Student: How does an antibody grip a site made of loops, where acidic and basic side chains mingle with hydrophobic ones? The target is a DUF1540 domain-containing protein from Actinomycetes.

Target sequence: MADMPRILDCSVTSCSYNKDKNCGAAAITVGYSTSCTTFIPLTVKGGLERAKPFVGACQKADCVHNSALECTAAAISVGAGTADCLSFEAR

Starting antibody Fv: VH: QVQLLQSGAELVRPGASVTLSCKASGYTFTKSKIHWVKQTPVRGLDWIGAFNPKTDITASNQKVKGRAILTADKSSSTAYMELRSLTSEDSAVYYCTRLKDDDDPAVWGTGTTVTVSS VL: DVLMTQTPLSLPVSLGGQASISCRSSQSLQDSSGNNYLEWYLQKPGQSPKLLIYKASNRDSGVPDRFSGSGSGTDFTLKISRVETEDLGVYYCFQVLQFPYTFGGGTKLEIK

This is the structural model for those sequences.
């Protein structure tokens, strides 16, 4: 069944959607470079008060979890640096 | 001082369920995830899963999918793990832990011994 | 799943001697910024695991400087200089990069 993968945590505290290492966006996209492209480092915080974000799309086609540009992982974490999808695993 | 206090030893029969508790103190419960780890002499340490008390999101080891249910009571700062359909292979010491974070030191619970015997 | 292979399984050492423990992962534990998501733990008899090293090489608060972690990517080493009786127990490496998080099989440090 297509339960969308959730984001357990995000350590990229500079992101405007980040609140206490949780993501406040409704959904994220993982890009070609294996990073969260929803990342945005504005000087103000945004997002939903009670978000349960999921991975809505994944452009990293060579990840074992990528099926039809969607993620099949149970959950992911987003790491520091360039907002990395830490669940990436090359085919 | 940050502490994770775990419930006492459990003796249970095969096929039954058990719920283990992990009471957190000394920090804001919703700011950190709680992880659960199983230990046996033969296999050593095995990660079971994590629960985010802010979002109720879980991540679980596929080995225990469907049998391990992770929850919490935010009002009492207590995390719970329910193990269902127990077998002798579930006999182990179970720890709850707050893993190391940039901002927070690692903290391990005292462990709960579960013995499954007929 | 990331397989963690730890060697040796048992490591006898003389008091005051040096111990070296190897941990190898089946895939890189490094993110794009160069962080290595590898931790080292010690579990003394009858106790909960205690963190020694995080991010491959950083000593946790209160850990003596005779413990050092090194390595990157897939190969990691914990070294213990001047081994003392309080260092006895089982050492585990632990990857915290991706779910499921996984431990190495453990290394029992013993005095000869």
């Amino acid at each position: 069944m297509a339960d969308m993968p959730r984001i357990l945590d995000c350590s990229v505290t500079s992101c405007s959607y980040n609140k206490d290492k949780n993501c406040g966006a409704a959904a994220i996209t993982v890009g070609y470079s294996t990073s969260c492209t929803t990342f945005i480092p504005l000087t103000v915080k945004g997002g939903l008060e009670r978000a349960k974000p999921f991975v809505g799309a994944c452009q990293k086609a060579d990840c074992v979890h990528n099926s039809a540009l969607e993620c099949t992982a149970a959950a992911i974490s987003v790491g520091a640096g360039t907002a990395d999808c830490l669940s990436f695993e090359a085919r | 001082q940050v502490q994770l206090l775990q419930s006492g030893a459990e003796l249970v029969r095969p096929g039954a369920s058990v719920t283990l508790s992990c009471k957190a103190s000394g920090y804001t419960f919703t700011k950190s995830k709680i992880h659960w780890v199983k230990q046996t002499p033969v296999r050593g340490l095995d990660w079971i899963g994590a629960f985010n008390p802010k979002t109720d999101i879980t991540a679980s080891n596929q080995k225990v999918k469907g049998r391990a249910i992770l929850t919490a009571d935010k009002s009492s700062s207590t995390a719970y793990m329910e193990l269902r359909s127990l077998t002798s292979e579930d006999s182990a010491v179970y720890y709850c832990t707050r893993l190391k974070d940039d901002d927070d030191p690692a903290v391990w619970g005292t462990g709960t011994t579960v013995t499954v015997s007929s | 799943d990331v397989l963690m292979t730890q060697t040796p399984l048992s490591l006898p050492v003389s008091l005051g001697g040096q111990a070296s423990i190897s941990c190898r992962s089946s895939q890189s534990l490094q993110d794009s910024s160069g962080n290595n998501y590898l931790e080292w733990y010690l579990q003394k008899p009858g106790q909960s695991p205690k963190l020694l090293i995080y991010k491959a090489s950083n000593r946790d608060s209160g850990v003596p400087d005779r413990f050092s972690g090194s390595g990157s990517g897939t190969d990691f080493t914990l070294k213990i200089s001047r081994v003392e009786t309080e260092d006895l127990g089982v050492y585990y490496c632990f990857q915290v990069l991706q779910f499921p998080y996984t431990f190495g099989g453990g290394t029992k440090l013993e005095i000869k």

Tutor: It must match charges and find partners for the polar groups it covers, while fitting the nonpolar surface. All structures and binding changes here are computed predictions, not measurements. H: and L: mark the antibody's heavy and light chains, each numbered sequentially; unprefixed residues are the target's. The parent is the best design so far.

Student: Take serine in place of H:Asn52, which hydrogen-bonds to Asn22 and the Leu8 backbone, with proline in place of L:Tyr101, which grazes Ser77.

Tutor: That variant ranks far worse and has no reliable predicted pose. Serine may be too short to bridge those partners, or proline may distort CDR-L3.

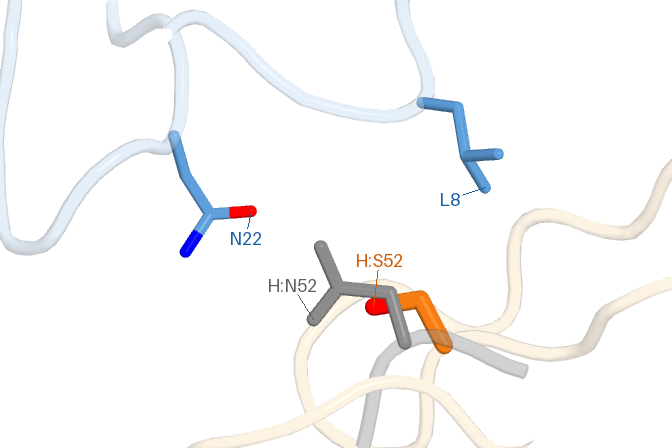
Serine (orange) in place of H:Asn52 (gray), with target residues Leu8 and Asn22 (blue). Dashes in these pictures mark polar contacts in a single prediction; some don't hold up in repeat predictions, and the text doesn't count them.

Student: L:Phe99 packs against Leu8, Ala75 and Ile76. What about methionine in its place?

Tutor: It ranks far worse, with the binding mode uncertain. Methionine is hydrophobic too, but its flexible chain probably cannot reproduce the ring's flat packing surface.

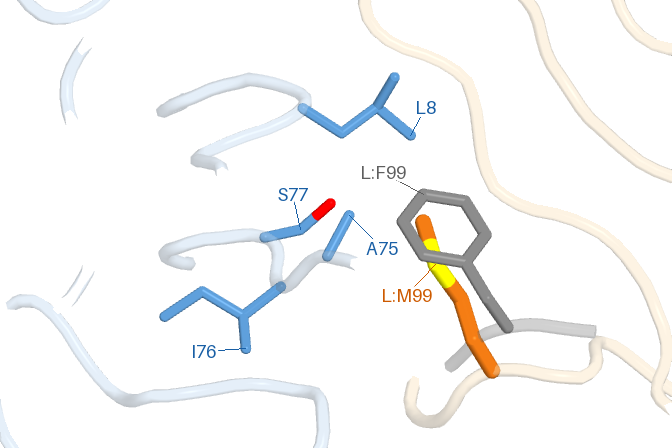
Methionine in place of L:Phe99, with Leu8, Ala75, Ile76 and Ser77.

Student: And tryptophan in place of L:Phe99, against the same patch?

Tutor: This also ranks far worse, without a dependable pose. The larger ring may not fit, which suggests that shape matters here as well as hydrophobicity.

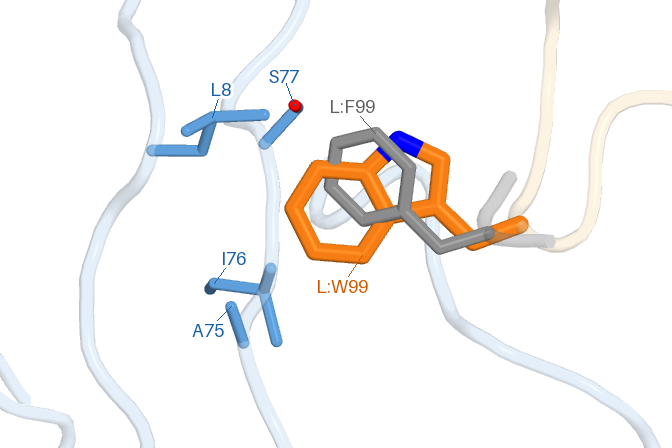
Tryptophan in place of L:Phe99, with Leu8, Ala75, Ile76 and Ser77.

Student: H:Ile57 lies against Arg6, Ile7, Leu8 and Lys52. Suppose we put threonine in its place, tyrosine in place of H:Asp101, which salt-bridges Lys21, and alanine in place of H:Asp102, which brushes that lysine.

Tutor: The variant ranks far worse and cannot be placed with confidence. Stripping negative charge from beside Lys21 is a plausible cause, though threonine may contribute.

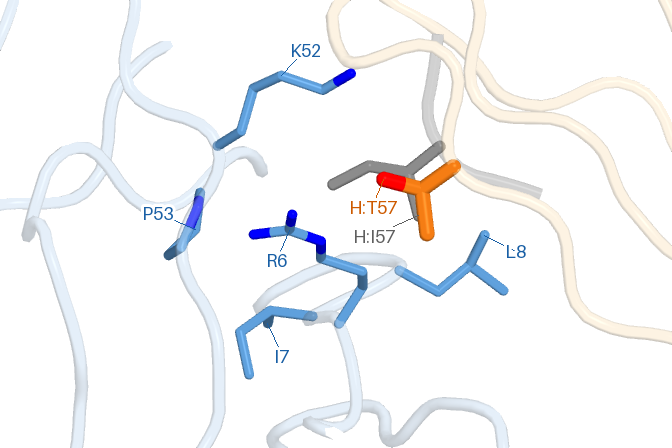
Threonine in place of H:Ile57, with Arg6, Ile7, Leu8, Lys52 and Pro53.

Student: L:Asp31 sits near the like-charged Asp84. How about serine in its place, with leucine in place of L:Phe99 on the Leu8 patch?

Tutor: Together they rank far worse, and the pose is unresolved. Any relief from repulsion may be outweighed by losing the ring.

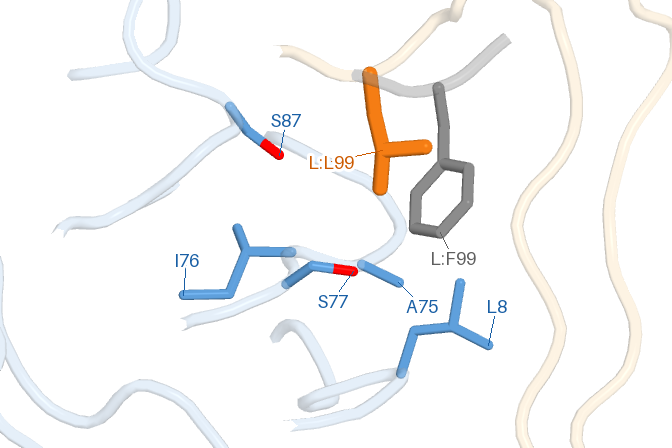
Leucine in place of L:Phe99, with Leu8, Ala75, Ile76, Ser77 and Ser87.

Student: Now combine leucine in place of L:Phe99 with alanine in place of H:Asp56 and phenylalanine in place of L:Tyr101. Those last residues only skim Lys52 and Ser77, respectively.

Tutor: This variant ranks worse, though less severely, and again lacks a trustworthy pose. The missing L:Phe99 ring is my suspect; the contacts don't explain the smaller drop.

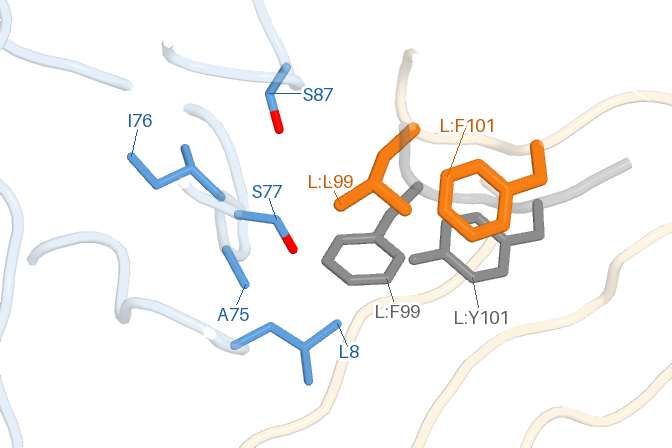
Leucine in place of L:Phe99 and phenylalanine in place of L:Tyr101, with Leu8, Ala75, Ile76, Ser77 and Ser87.

Student: H:Lys31 pairs with Asp20, while H:Lys33 pairs with Asp9 and packs against Leu8. What about asparagine in place of each, plus leucine in place of L:Phe99?

Tutor: It ranks far worse, with no clear binding mode. Salt bridges and aromatic packing are removed together, so I cannot apportion the loss.

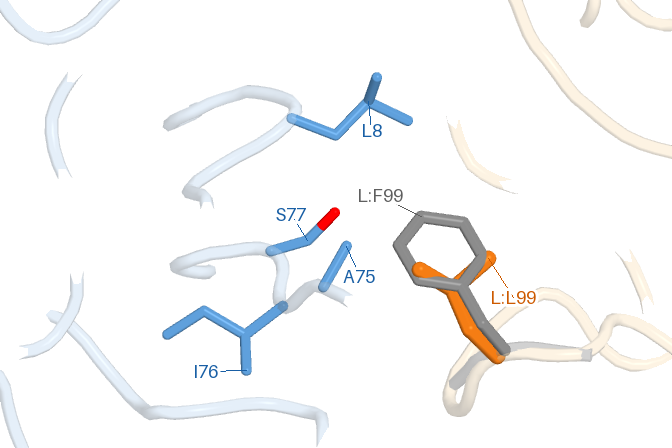
Leucine in place of L:Phe99, laid onto the earlier design's pose, with Leu8, Ala75, Ile76 and Ser77.

Student: Consider alanine in place of H:Ile57, on the Arg6 to Leu8 stretch, and proline in place of L:Gln98, which rests on Ser87 and hydrogen-bonds to the Leu86 and Phe88 backbone.

Tutor: The pair ranks better and becomes the parent. H:Ala57 still packs against Arg6 and Leu8, while L:Pro98 only grazes Leu86 and Ser87. Elsewhere, H:Ala50 meets Leu8, H:Lys31 packs against Asp20, and H:Thr55 gains a backbone hydrogen bond with Arg6. Perhaps alanine lets CDR-H2 settle closer, or proline steadies CDR-L3; neither is tested alone.

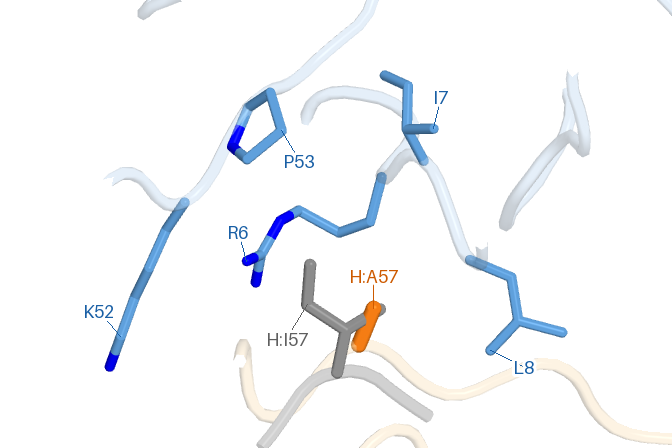
Alanine in place of H:Ile57, with Arg6, Ile7, Leu8, Lys52 and Pro53.

Student: What about asparagine in place of H:Lys33 by itself? The lysine contacts Leu8 and salt-bridges Asp9.

Tutor: It ranks better, so we carry it forward. H:Asn33 keeps the Leu8 packing and hydrogen-bonds to Asp9, although H:Asp101 stops packing against Lys21. A short neutral amide may satisfy Asp9 without the cost of shielding a charge from water. This mutation is therefore an unlikely culprit in the earlier variant containing it.

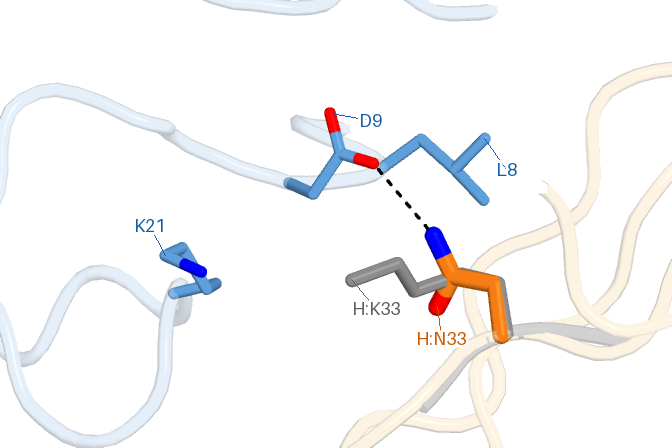
Asparagine in place of H:Lys33, with Leu8, Asp9 and Lys21.

Student: L:Ser32 hydrogen-bonds to Thr82 and Asp84. Try histidine in its place, with tyrosine in place of H:Ala57, against Arg6 and Leu8, and isoleucine in place of the lightly contacting L:Pro98.

Tutor: That ranks far worse, and no convincing pose emerges. Tyrosine could crowd Leu8, histidine could disrupt the hydrogen bonds, or CDR-L3 could need its proline.

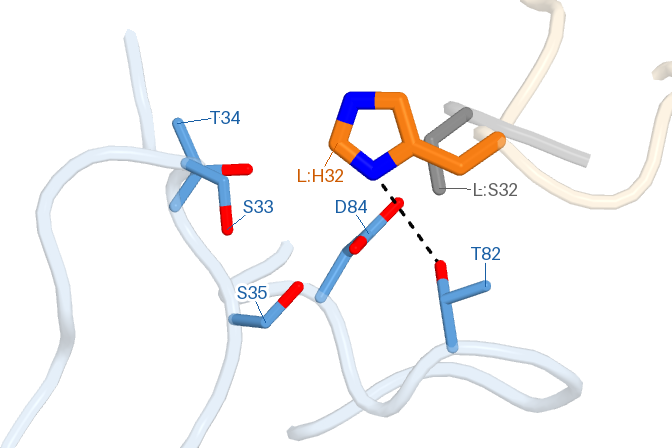
Histidine in place of L:Ser32, with Ser33, Thr34, Ser35, Thr82 and Asp84.

Student: And lysine in place of L:Ser32, beside Asp84? It comes with aspartate in place of H:Thr55, whose backbone bonds to Arg6, and isoleucine in place of H:Thr58, which brushes Leu8 and Ala75.

Tutor: This variant ranks better and is the new parent. L:Lys32 gives up Thr82 but keeps the backbone bond to Asp84, packing against and salt-bridging that residue. It also hydrogen-bonds to Thr34, Ser35 and the backbone of the target's Ser33. H:Asp55 keeps its backbone bond, adds a salt bridge to Arg6 and packs against Lys52. H:Ile58 remains peripheral. Complementary charges probably help, though no mutation is isolated.

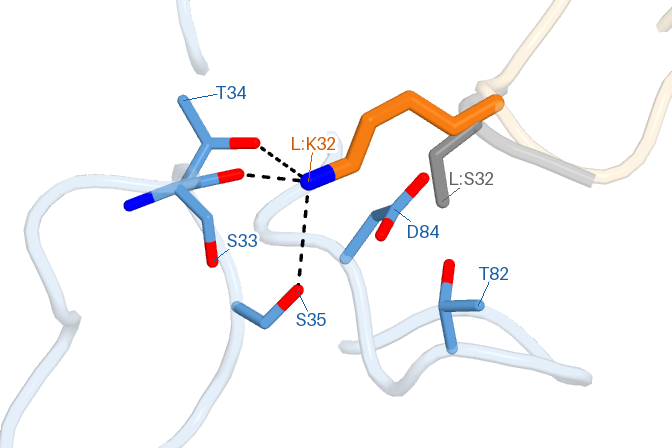
Lysine in place of L:Ser32, with the target's Ser33, Thr34, Ser35, Thr82 and Asp84.

Student: L:Ser33 hydrogen-bonds to the Thr82 backbone. What does alanine in its place do?

Tutor: It ranks about the same, so the parent stays. Alanine makes only glancing contact with Ala80, Gly81, Thr82 and Asp84. The lost bond may be worth little more than one to water.

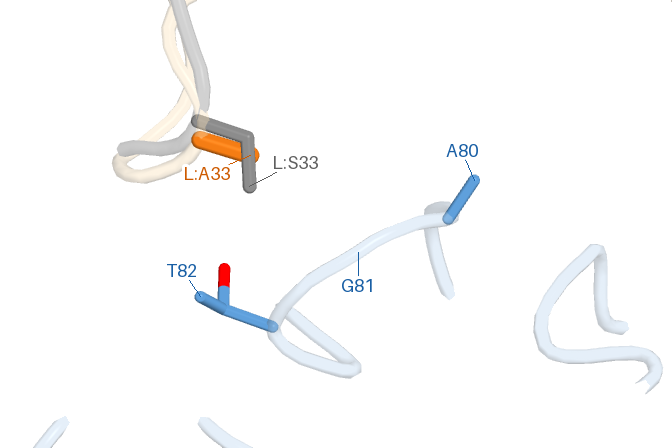
Alanine in place of L:Ser33, with Ala80, Gly81 and Thr82.

Student: In this parent, H:Lys54 packs against Asn22 and bonds to Glu49 through both charge and a backbone hydrogen bond. H:Asp56 pairs with Lys52, and L:Tyr37 leans on Leu86. What about phenylalanine in place of H:Lys54, arginine in place of H:Asp56 and leucine in place of L:Tyr37?

Tutor: The combination ranks far worse. H:Phe54 retains only Asn22, H:Arg56 finds no stable partner, and L:Leu37 scarcely reaches Leu86. L:Lys32 also loses its Asp84 salt bridge. L:Asp31 is no longer close to Asp84 and L:Ser33 gains a bond to the Ala80 backbone, but the broken charge pairs and looser packing probably dominate.

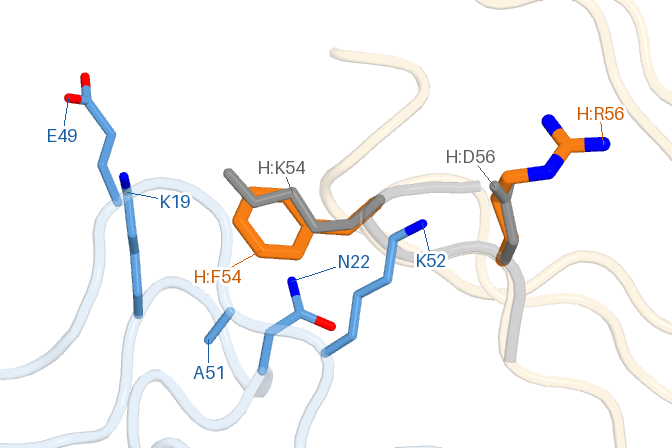
Phenylalanine in place of H:Lys54 and arginine in place of H:Asp56, with Lys19, Asn22, Glu49, Ala51 and Lys52.

Student: Suppose we put valine in place of H:Asn52, the partner of Leu8 and Asn22, tyrosine in place of L:Gln27, which skims Glu89, and leucine in place of L:Phe99 on its hydrophobic patch.

Tutor: It ranks far worse, leaving the pose in doubt. Valine's side chain cannot hydrogen-bond and leucine lacks the ring, so either could be responsible.

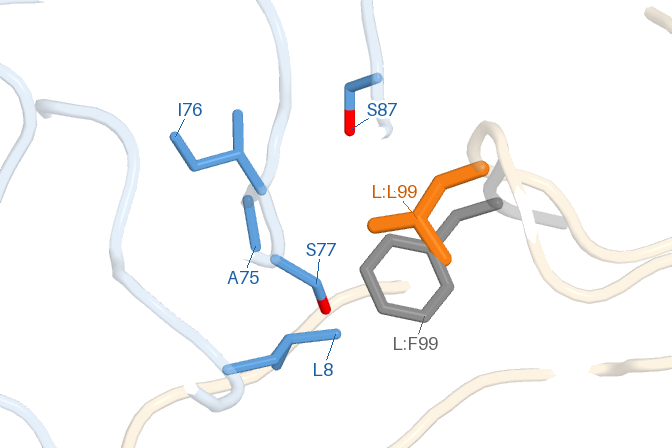
Leucine in place of L:Phe99, with Leu8, Ala75, Ile76, Ser77 and Ser87.

Student: What of arginine in place of H:Asp55, which pairs with Arg6 and touches Lys52, plus glycine in place of L:Pro98, which grazes Leu86?

Tutor: These rank far worse, with no reliable pose. Arginine would bring positive charge toward basic residues, and glycine may loosen the loop carrying L:Phe99.

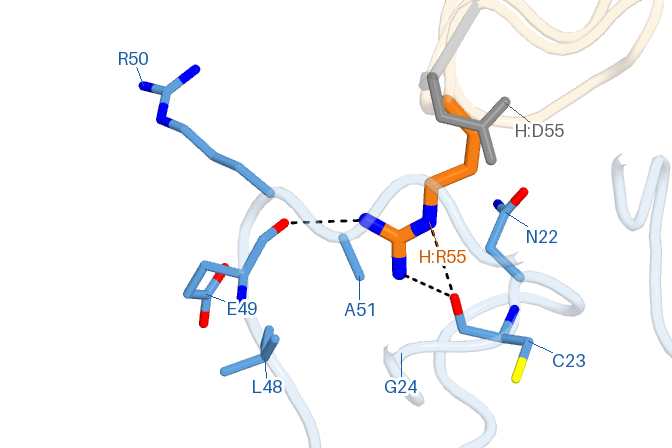
Arginine in place of H:Asp55, with Asn22, Cys23, Gly24, Leu48, Glu49, Arg50 and Ala51.

Student: Which design comes out best overall?

Tutor: The one carrying H:Asn33, H:Asp55, H:Ala57, H:Ile58, L:Lys32 and L:Pro98. It ranks far better than the start and has a confidently predicted interface, though whether it really binds is unknown.

Final sequence: VH: QVQLLQSGAELVRPGASVTLSCKASGYTFTKSNIHWVKQTPVRGLDWIGAFNPKDDAIASNQKVKGRAILTADKSSSTAYMELRSLTSEDSAVYYCTRLKDDDDPAVWGTGTTVTVSS VL: DVLMTQTPLSLPVSLGGQASISCRSSQSLQDKSGNNYLEWYLQKPGQSPKLLIYKASNRDSGVPDRFSGSGSGTDFTLKISRVETEDLGVYYCFQVLPFPYTFGGGTKLEIK

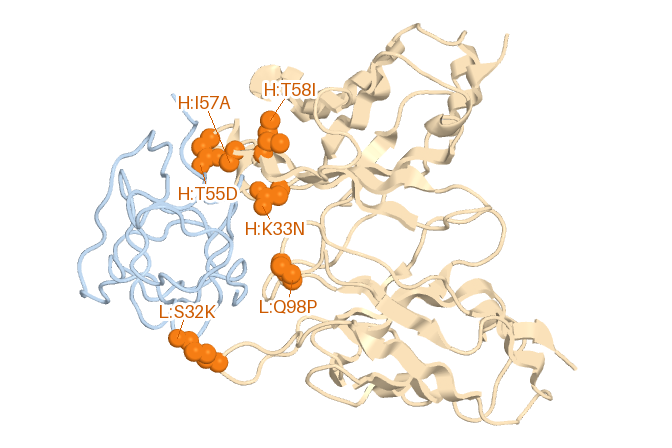
The whole final complex, with the target pale blue, the binder pale orange and side chains that differ from the start as orange spheres.

Student: So what does this target want from a binder?

Tutor: The predictions favor phenylalanine at L:99 against Leu8, Ala75 and Ile76, and a neutral amide at H:33 facing Asp9. Less certainly, since these positions change only in combinations, they favor H:Asn52 bridging Leu8 and Asn22, a small H:Ala57, L:Pro98, and L:Tyr37 against Leu86.

Around those, they favor matched charges: lysines at H:31, H:54 and L:32 for Asp20, Glu49 and Asp84, and aspartates at H:55 and H:56 for Arg6 and Lys52, and at H:101 and H:103 for Lys21. L:33 tolerates serine or alanine. They point to avoiding replacement of L:Phe99, even by another hydrophobic residue, and probably also a large ring at H:57 or positive charge at H:55 and H:56.